User: The target is ArsD, an arsenite efflux metallochaperone from Bacillota: MMKIEIYEPAMCCSTGVCGANVDKELLRISTIVDKLQGKGIDIERFNLSSTPSAFVNNAEVARLLVGGKQILPITLINGKVVKTAGYPTDLEINELIGE

The starting design is a 63-residue minibinder: NNFSSSSTLLTALRLFIILAIIIYKQVRQQLKGMSKKERKKIIKKIFKKFFEEAEEFLKKYLQ

Folding the sequences together gives this model.
């Protein structure tokens, strides 16, 4: 069984939509995550401002954060990093889940 | 994870400090253009959550 984890940068609100500007990328990834969860796919999002202990508890994520600039978001499949510095595209997600 | 030494606790504490700095920098950018009162309210709420999470995590190594 596949587990997908997305470690996200800090946000001023939990939806990733705050202030005057709508972040279309955050809207896109939220929609995809909801869709995949509705299909029973094990996918979780961790936000630096709301679940910082998850970032400490994952040694590879912590190592990348200490060592880099603009490394978030980070996507892992079954504990292995598959993308940094951006959310996966719709096509990348489909390839990772075999659809 | 088997964190059983004082250097392991110190490493976790250092990571939370680094994370606090990163969070502040990222959130500050998102709050540009807002009033001082609104910025303070949002930052206080975010760091209240952060320190509650940090405290709960670190209790495992102090107990």
């Amino acid at each position: 069984m596949m587990k997908i984890e997305i470690y996200e940068p800090a946000m001023c609100c939990s939806t990733g939509v705050c202030g005057a500007n709508v972040d279309k990328e955050l809207l896109r990834i939220s929609t995809i995550v909801d869709k995949l969860q509705g299909k029973g796919i094990d996918i979780e999002r961790f936000n630096l401002s709301s679940t910082p202990s998850a970032f400490v508890n994952n040694a590879e994520v912590a190592r990348l954060l200490v060592g880099g600039k603009q490394i978030l978001p980070i996507t892992l499949i079954n504990g292995k990093v598959v993308k940094t510095a951006g959310y996966p595209t719709d096509l990348e997600i489909n390839e990772l889940i075999g659809e | 994870n088997n964190f059983s030494s004082s250097s392991t606790l110190l490493t976790a504490l250092r990571l939370f400090i680094i994370l606090a700095i990163i969070i502040y920098k990222q959130v500050r950018q998102q709050l540009k253009g807002m009033s001082k009162k609104e910025r303070k309210k949002i930052i206080k709420k975010i760091f209240k959550k952060f320190f509650e999470e940090a405290e709960e995590f670190l209790k495992k190594y102090l107990q």

Where does it sit?

Advisor: Its two helices cover target loop residues P9 to C12 and L48 to T51, and a helical surface including P52, S53, V56, N57, A62, L65 and V66. All structures and binding changes here come from computer prediction, not from experiments.

User: Mutations are always in the binder, and the residues they touch are the target's. L15 rests on V56 and A62, I18 grazes V66, and F57 covers S53, V56 and N57. Does L15V/I18V/F57L make the association less stable?

Advisor: Yes, it is predicted to be less stable. V15 keeps its partners and V18 meets V66, but L57 holds only V56, and the binder's F16 and L19 slip off target P52. Smaller side chains probably cover this surface less well.

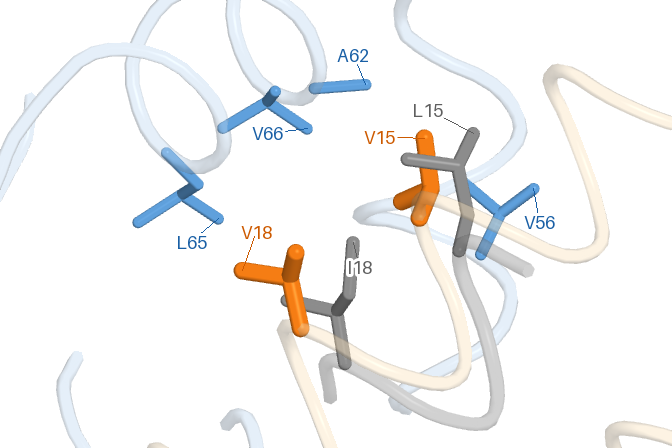
L15V and I18V by target V56, A62, L65 and V66, with old side chains gray, new ones orange and target residues blue. The close-ups each come from a single predicted structure, whose polar contacts are dashed; a bond that most other predictions lack is treated as absent in the text.

User: L19 lies against L48 and P52, I23 against A10, L48 and S49, and I46 against C12. Is L19Y/I23S/I46L a help, a hindrance or neither?

Advisor: A large predicted hindrance, with no reliable placement of the binder. Tyrosine may crowd target L48, while serine would strip away nonpolar cover.

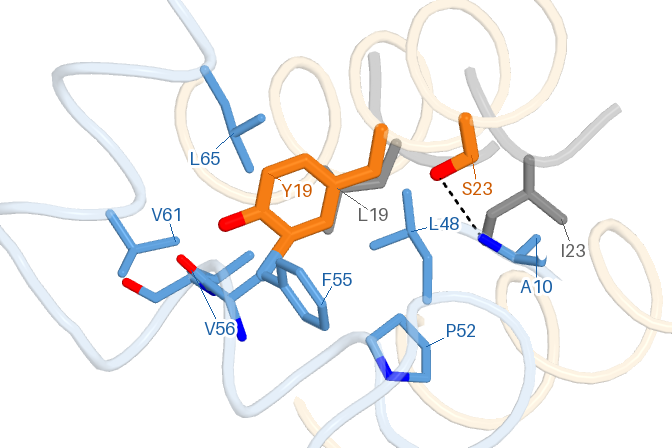
L19Y and I23S near target A10, L48 and P52.

User: Besides L19 on L48 and P52, V27 brushes A10 and M11, and loop residue G33 has no lasting contact. Is L19I/V27M/G33H better, worse or the same?

Advisor: Better in the prediction, so it becomes the current lead. I19 meets target L48 and L65, M27 spreads over A10, M11 and C12, and H33 stays free. Methionine's flexible reach plausibly suits that loop, though the binder's Q30 stops packing there and no mutation is tested alone.

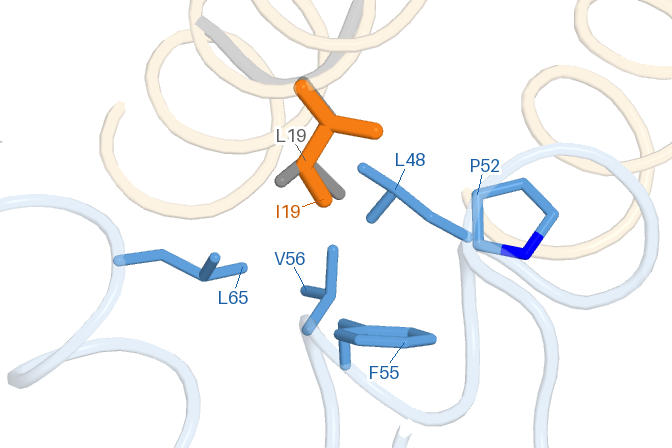
L19I near target L48, P52 and L65.

User: I22 touches L48 and L65, I42 skims C12, and F57 spans S53, V56 and N57. How does I22R/I42L/F57M affect the favourability of binding?

Advisor: It drops sharply in the model, leaving no trustworthy pose. A long, charged arginine may fit poorly between the target's leucines, and methionine lacks the broad face of F57.

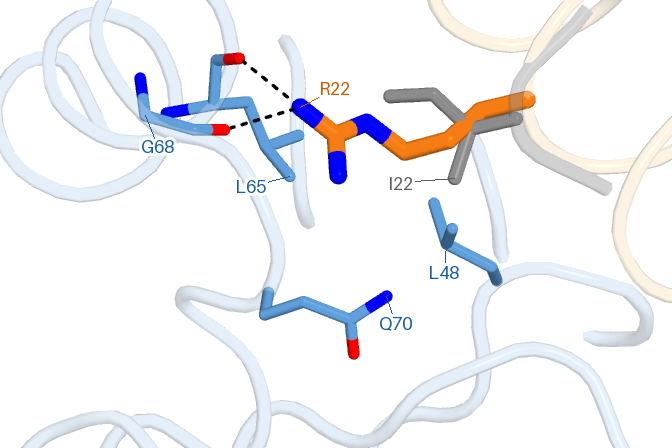
I22R near target L48 and L65.

User: F16 sits on P52, S53 and V56, and L31 on C12. With F57 changing too, does F16Y/L31F/F57E bind tighter, looser or the same?

Advisor: Much looser, as predicted. Y16 and F31 keep the old contacts, but E57 reaches only target S53, and the binder's M27 leaves C12. A carboxylate is probably a poor substitute for a ring over target V56.

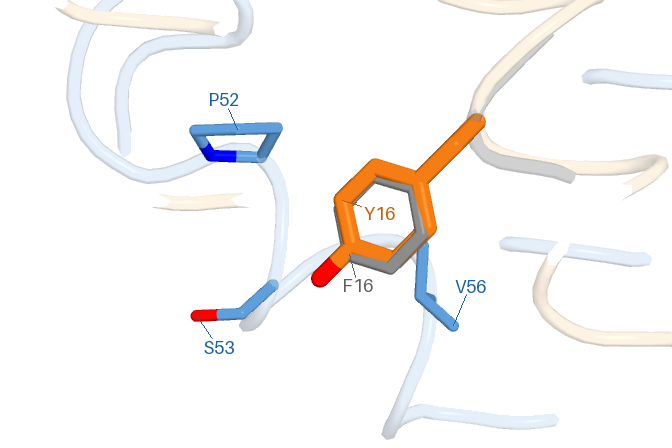
F16Y near target P52, S53 and V56.

User: I19 contacts L48 and L65, while E53 lies along T51 to S53 and hydrogen bonds to S53, which F57 also touches. Can I order I19R/E53P/F57Y without losing binding?

Advisor: No, binding is expected to fall steeply, and the pose is uncertain. Arginine would put charge among nonpolar target residues, and proline could kink the binder's second helix.

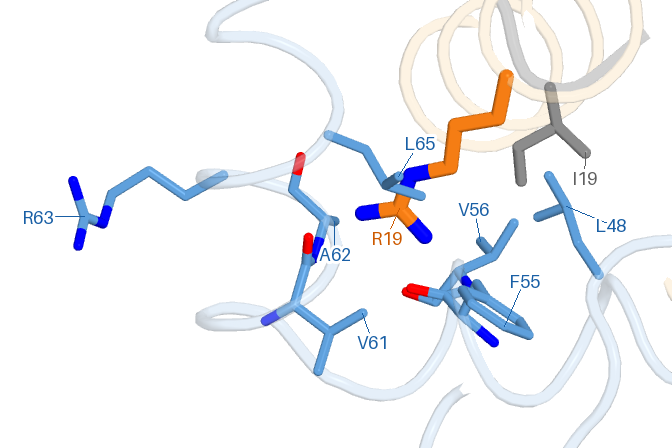
I19R, overlaid on the earlier pose, near target L48, V56 and L65.

User: R14 has no regular partner, F16 covers P52, S53 and V56, and M27 covers A10 to C12. Does R14S/F16L/M27K destabilise the complex?

Advisor: Yes, the modelled complex is less stable. S14 is free and L16 touches only target V56. K27 bonds to the A10 backbone but abandons M11 and C12, and the binder's Q26 loses its own A10 bond. Lysine may disturb the fit around this loop.

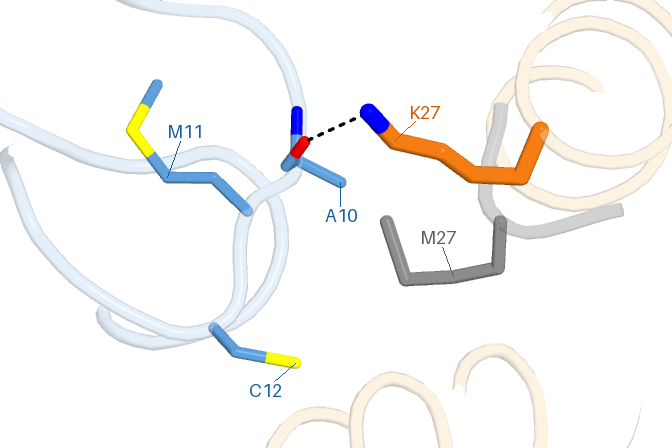
M27K near target A10, M11 and C12.

User: R14G/L15I/F16L changes the same two residues at 14 and 16, plus L15 on V56 and A62. Help, hindrance or neither?

Advisor: A major hindrance, by prediction. I15 keeps both partners, L16 again holds only V56, and the binder's E53 lets go of target S53. Glycine makes no contact but could weaken the first helix, so the blame need not lie with L16.

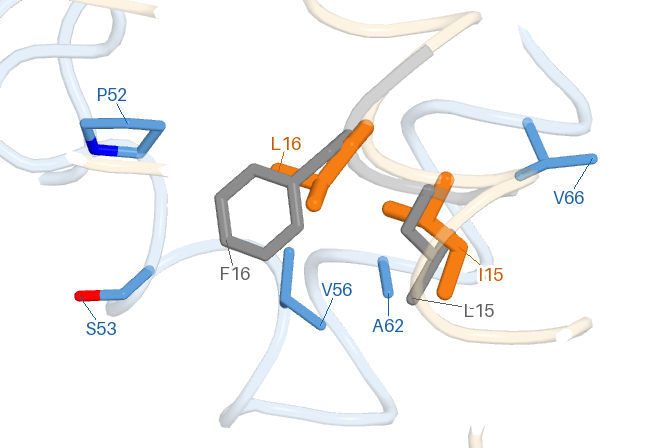
L15I and F16L near target P52, S53, V56 and A62.

User: Q26 touches P9 and A10 and bonds to the A10 backbone, M27 lies along that loop, and R14 is free. Is R14N/Q26I/M27L better, worse or the same as the current lead?

Advisor: Far worse in the model, with no dependable pose. Isoleucine cannot replace glutamine's side-chain hydrogen bond, which may leave the target loop poorly anchored.

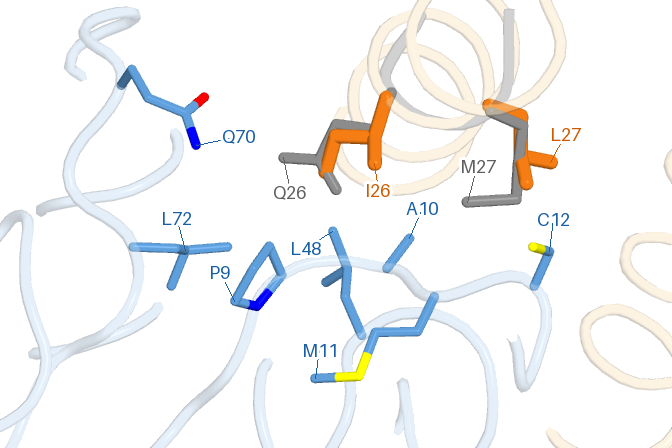
Q26I and M27L, overlaid on the earlier pose, near target P9 to C12.

User: I23 meets A10, L48 and S49, Q30 bonds to the A10 backbone, and E53 to S53. What does I23W/Q30W/E53A do to the favourability of binding?

Advisor: The computed favourability goes far down, and the binder shifts. W23 adds a bond to target S49 and W30 rests on C12, but the bonds from Q30 and E53 vanish. The bulky rings probably force a poorer seating.

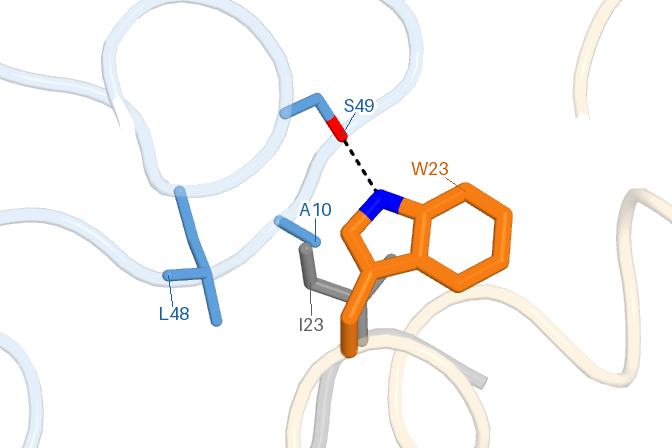
I23W near target A10, L48 and S49.

User: F16 covers P52, S53 and V56, I46 touches C12, and K49 now has no stable contact. Is F16L/I46N/K49E tighter, looser or the same?

Advisor: Tighter, by prediction, making it the current lead. L16 keeps only target V56 and E49 grazes S49 and S50, while N46 hydrogen bonds to S49. The binder's F50 gains a backbone-to-backbone bond with target S49, and its E53 a bond to the S53 backbone. This polar network likely suits the serine-rich stretch. F16L also appears in two weaker variants, so its own effect is unclear.

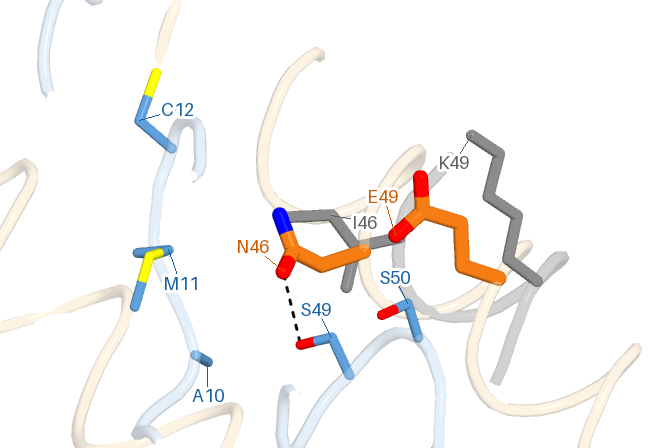
I46N and K49E near target C12, S49 and S50.

User: T11 and K60 have no persistent contacts, and I22 touches L48 and L65. Can I order T11R/I22Q/K60Q without losing binding?

Advisor: Yes, binding is predicted to improve, and this becomes the current lead. R11 bonds to the backbone of target V56 and Q22 to that of L65, while Q60 stays free. Both long donors plausibly reach exposed carbonyls at the rim of the nonpolar patch.

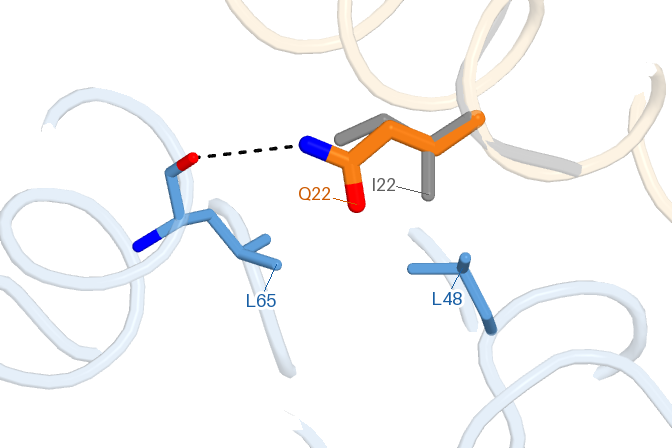
I22Q near target L48 and L65.

User: I18 grazes V66, Q26 touches P9 and bonds to A10, and F57 covers S53, V56 and N57. Does I18F/Q26A/F57W make the association less stable?

Advisor: Yes, predicted stability falls. F18 gains packing on target L65 and V66, and W57 keeps the old partners, but A26 hardly reaches A10. Extra aromatic surface apparently does not repay the lost backbone bond.

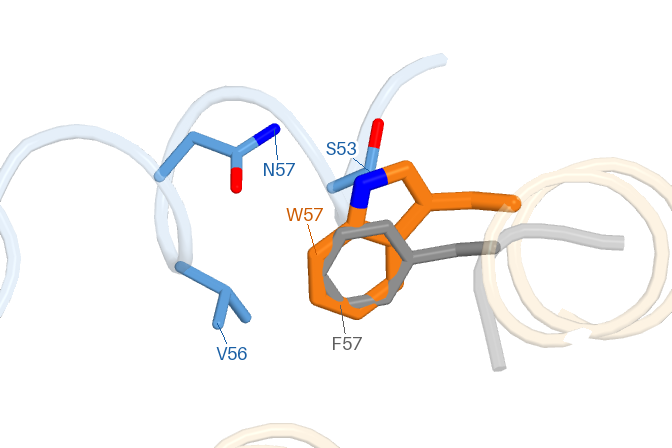
F57W near target S53, V56 and N57.

User: L15 rests on V56 and A62, I18 skims V66, and Q22 bonds to the L65 backbone. What is the verdict on L15I/I18A/Q22E?

Advisor: A predicted hindrance. Contacts at 15 and 18 change little, but E22 lies against target L48 and loses the L65 bond. Charged glutamate cannot donate to a carbonyl as glutamine can, which may explain the drop.

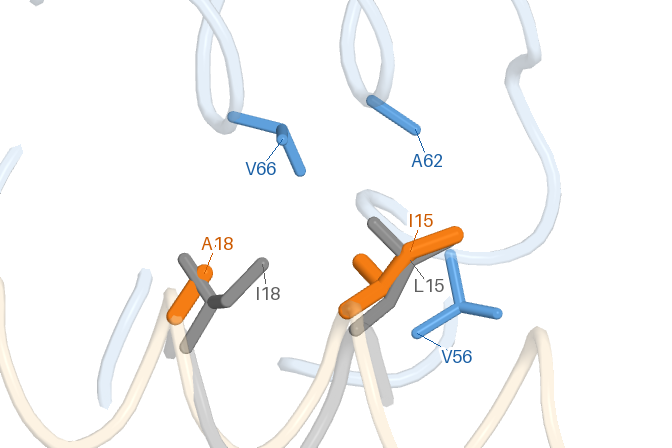
L15I and I18A near target V56, A62 and V66.

User: Q26 bonds to A10, M27 covers A10 and M11, and E53 bonds to both the side chain and backbone of S53. Is Q26F/M27T/E53Q better, worse or the same?

Advisor: Much worse, the model suggests. F26 packs against target P9 and L72, T27 barely reaches A10, and Q53 moves toward S50 without the S53 bonds. The binder's Q30 and N46 also lose bonds to A10 and S49, so both polar anchors seem to weaken.

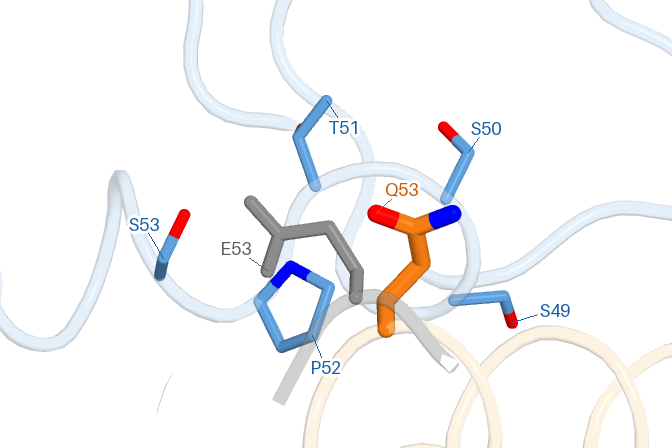
E53Q near target S49 to S53.

User: L16 touches V56, Q30 bonds to the A10 and C12 backbone, and L31 brushes C12. How does L16K/Q30Y/L31F affect the favourability of binding?

Advisor: It is predicted to plunge, with no convincing pose. Lysine brings charge to target V56, and two rings may crowd the loop that glutamine holds.

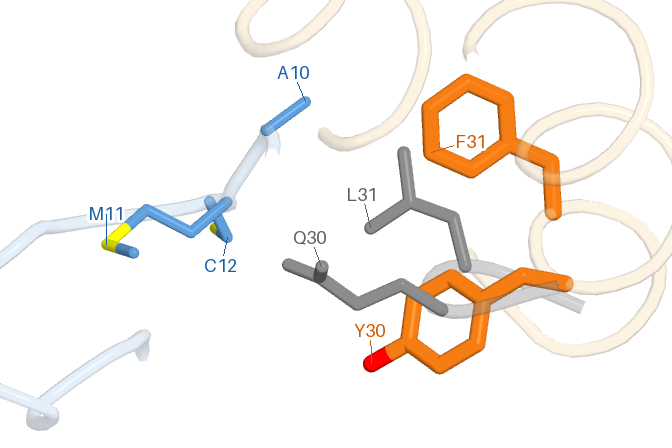
Q30Y and L31F, overlaid on the earlier pose, near target A10, M11 and C12.

User: E49 touches S50, E53 bonds to S53, and F57 covers S53, V56 and N57. Tighter, looser or the same for E49S/E53Y/F57M?

Advisor: Far looser in the prediction. The new serine still meets target S50, but Y53 packs without hydrogen bonding and M57 has no lasting contact. The binder's R11 and L16 also leave target V56, suggesting this whole end loosens.

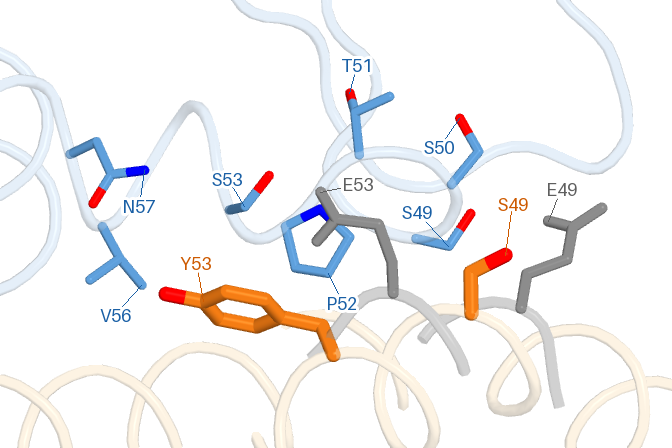
E53Y and E49S near target S49 to S53, V56 and N57.

User: I23 meets A10, L48 and S49, F50 rests on P52 with a backbone bond to S49, and F57 spans S53, V56 and N57. Can I order I23H/F50N/F57Y without losing binding?

Advisor: No, a large loss is expected, and the pose moves. H23 keeps only target S49, and Y57 leaves S53. N50 bonds to the S49 backbone, but the binder's I19 comes off P52. The centre probably needs nonpolar bulk.

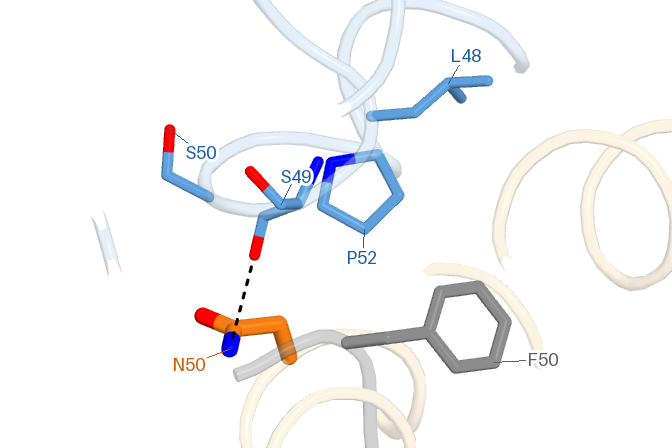
F50N near target L48, S49, S50 and P52.

User: R11 bonds to the V56 backbone, Q30 to the A10 and C12 backbone, and E53 to S53. Does R11Y/Q30M/E53N destabilise the complex?

Advisor: Yes, the computed complex is less stable. Y11 only skims target V56 and A62, M30 packs on M11 and C12, and N53 bonds to the S49 and S50 backbone instead. These replacements apparently fall short of the original hydrogen bonds.

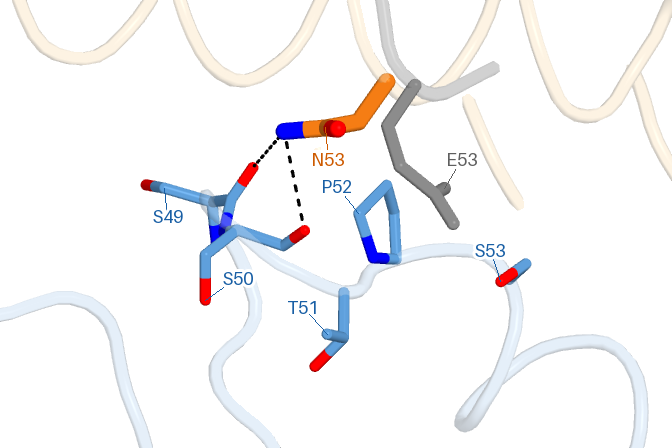
E53N near target S49 to S53.

User: Which design is best overall?

Advisor: The one combining L19I/V27M/G33H, F16L/I46N/K49E and T11R/I22Q/K60Q. It has a confidently modelled interface and is predicted to bind far better than the start: NNFSSSSTLLRALRLLIIIAIQIYKQMRQQLKHMSKKERKKIIKKNFKEFFEEAEEFLKQYLQ

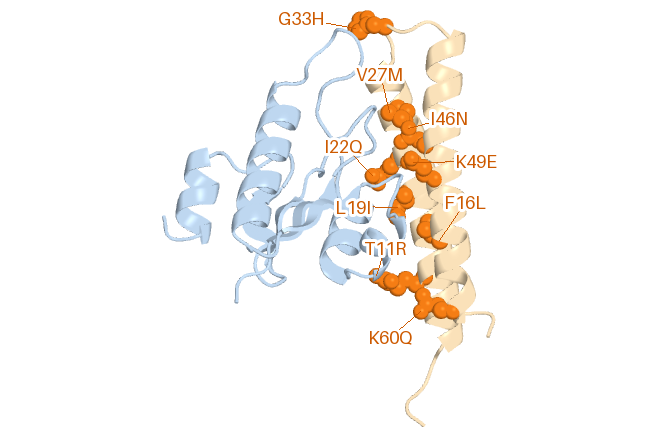
The final complex, with the target pale blue, the binder pale orange and changed side chains as orange spheres.

User: What does this target want from a binder?

Advisor: The predictions favor a nonpolar centre ringed by hydrogen bonds, though grouped mutations leave individual credit uncertain. The centre uses aliphatic binder residues L15, L16, I19 and I23 against target L48, P52, V56 and A62, with phenylalanines at 50 and 57 over P52 and V56, and flexible M27 on A10 and M11.

Around it, they favor donors to the target backbone: R11 to V56, Q22 to L65, and Q26 and Q30 to the A10 loop. The binder's N46 and E53 pair with target S49 and S53.

They disfavor charge in the centre, rings at binder positions 19, 23 and 30, and trading hydrogen bonds for extra packing. Every variant that replaces the binder's L15, I23, Q26, Q30, E53 or F57 is predicted to bind worse, so these are the first to preserve.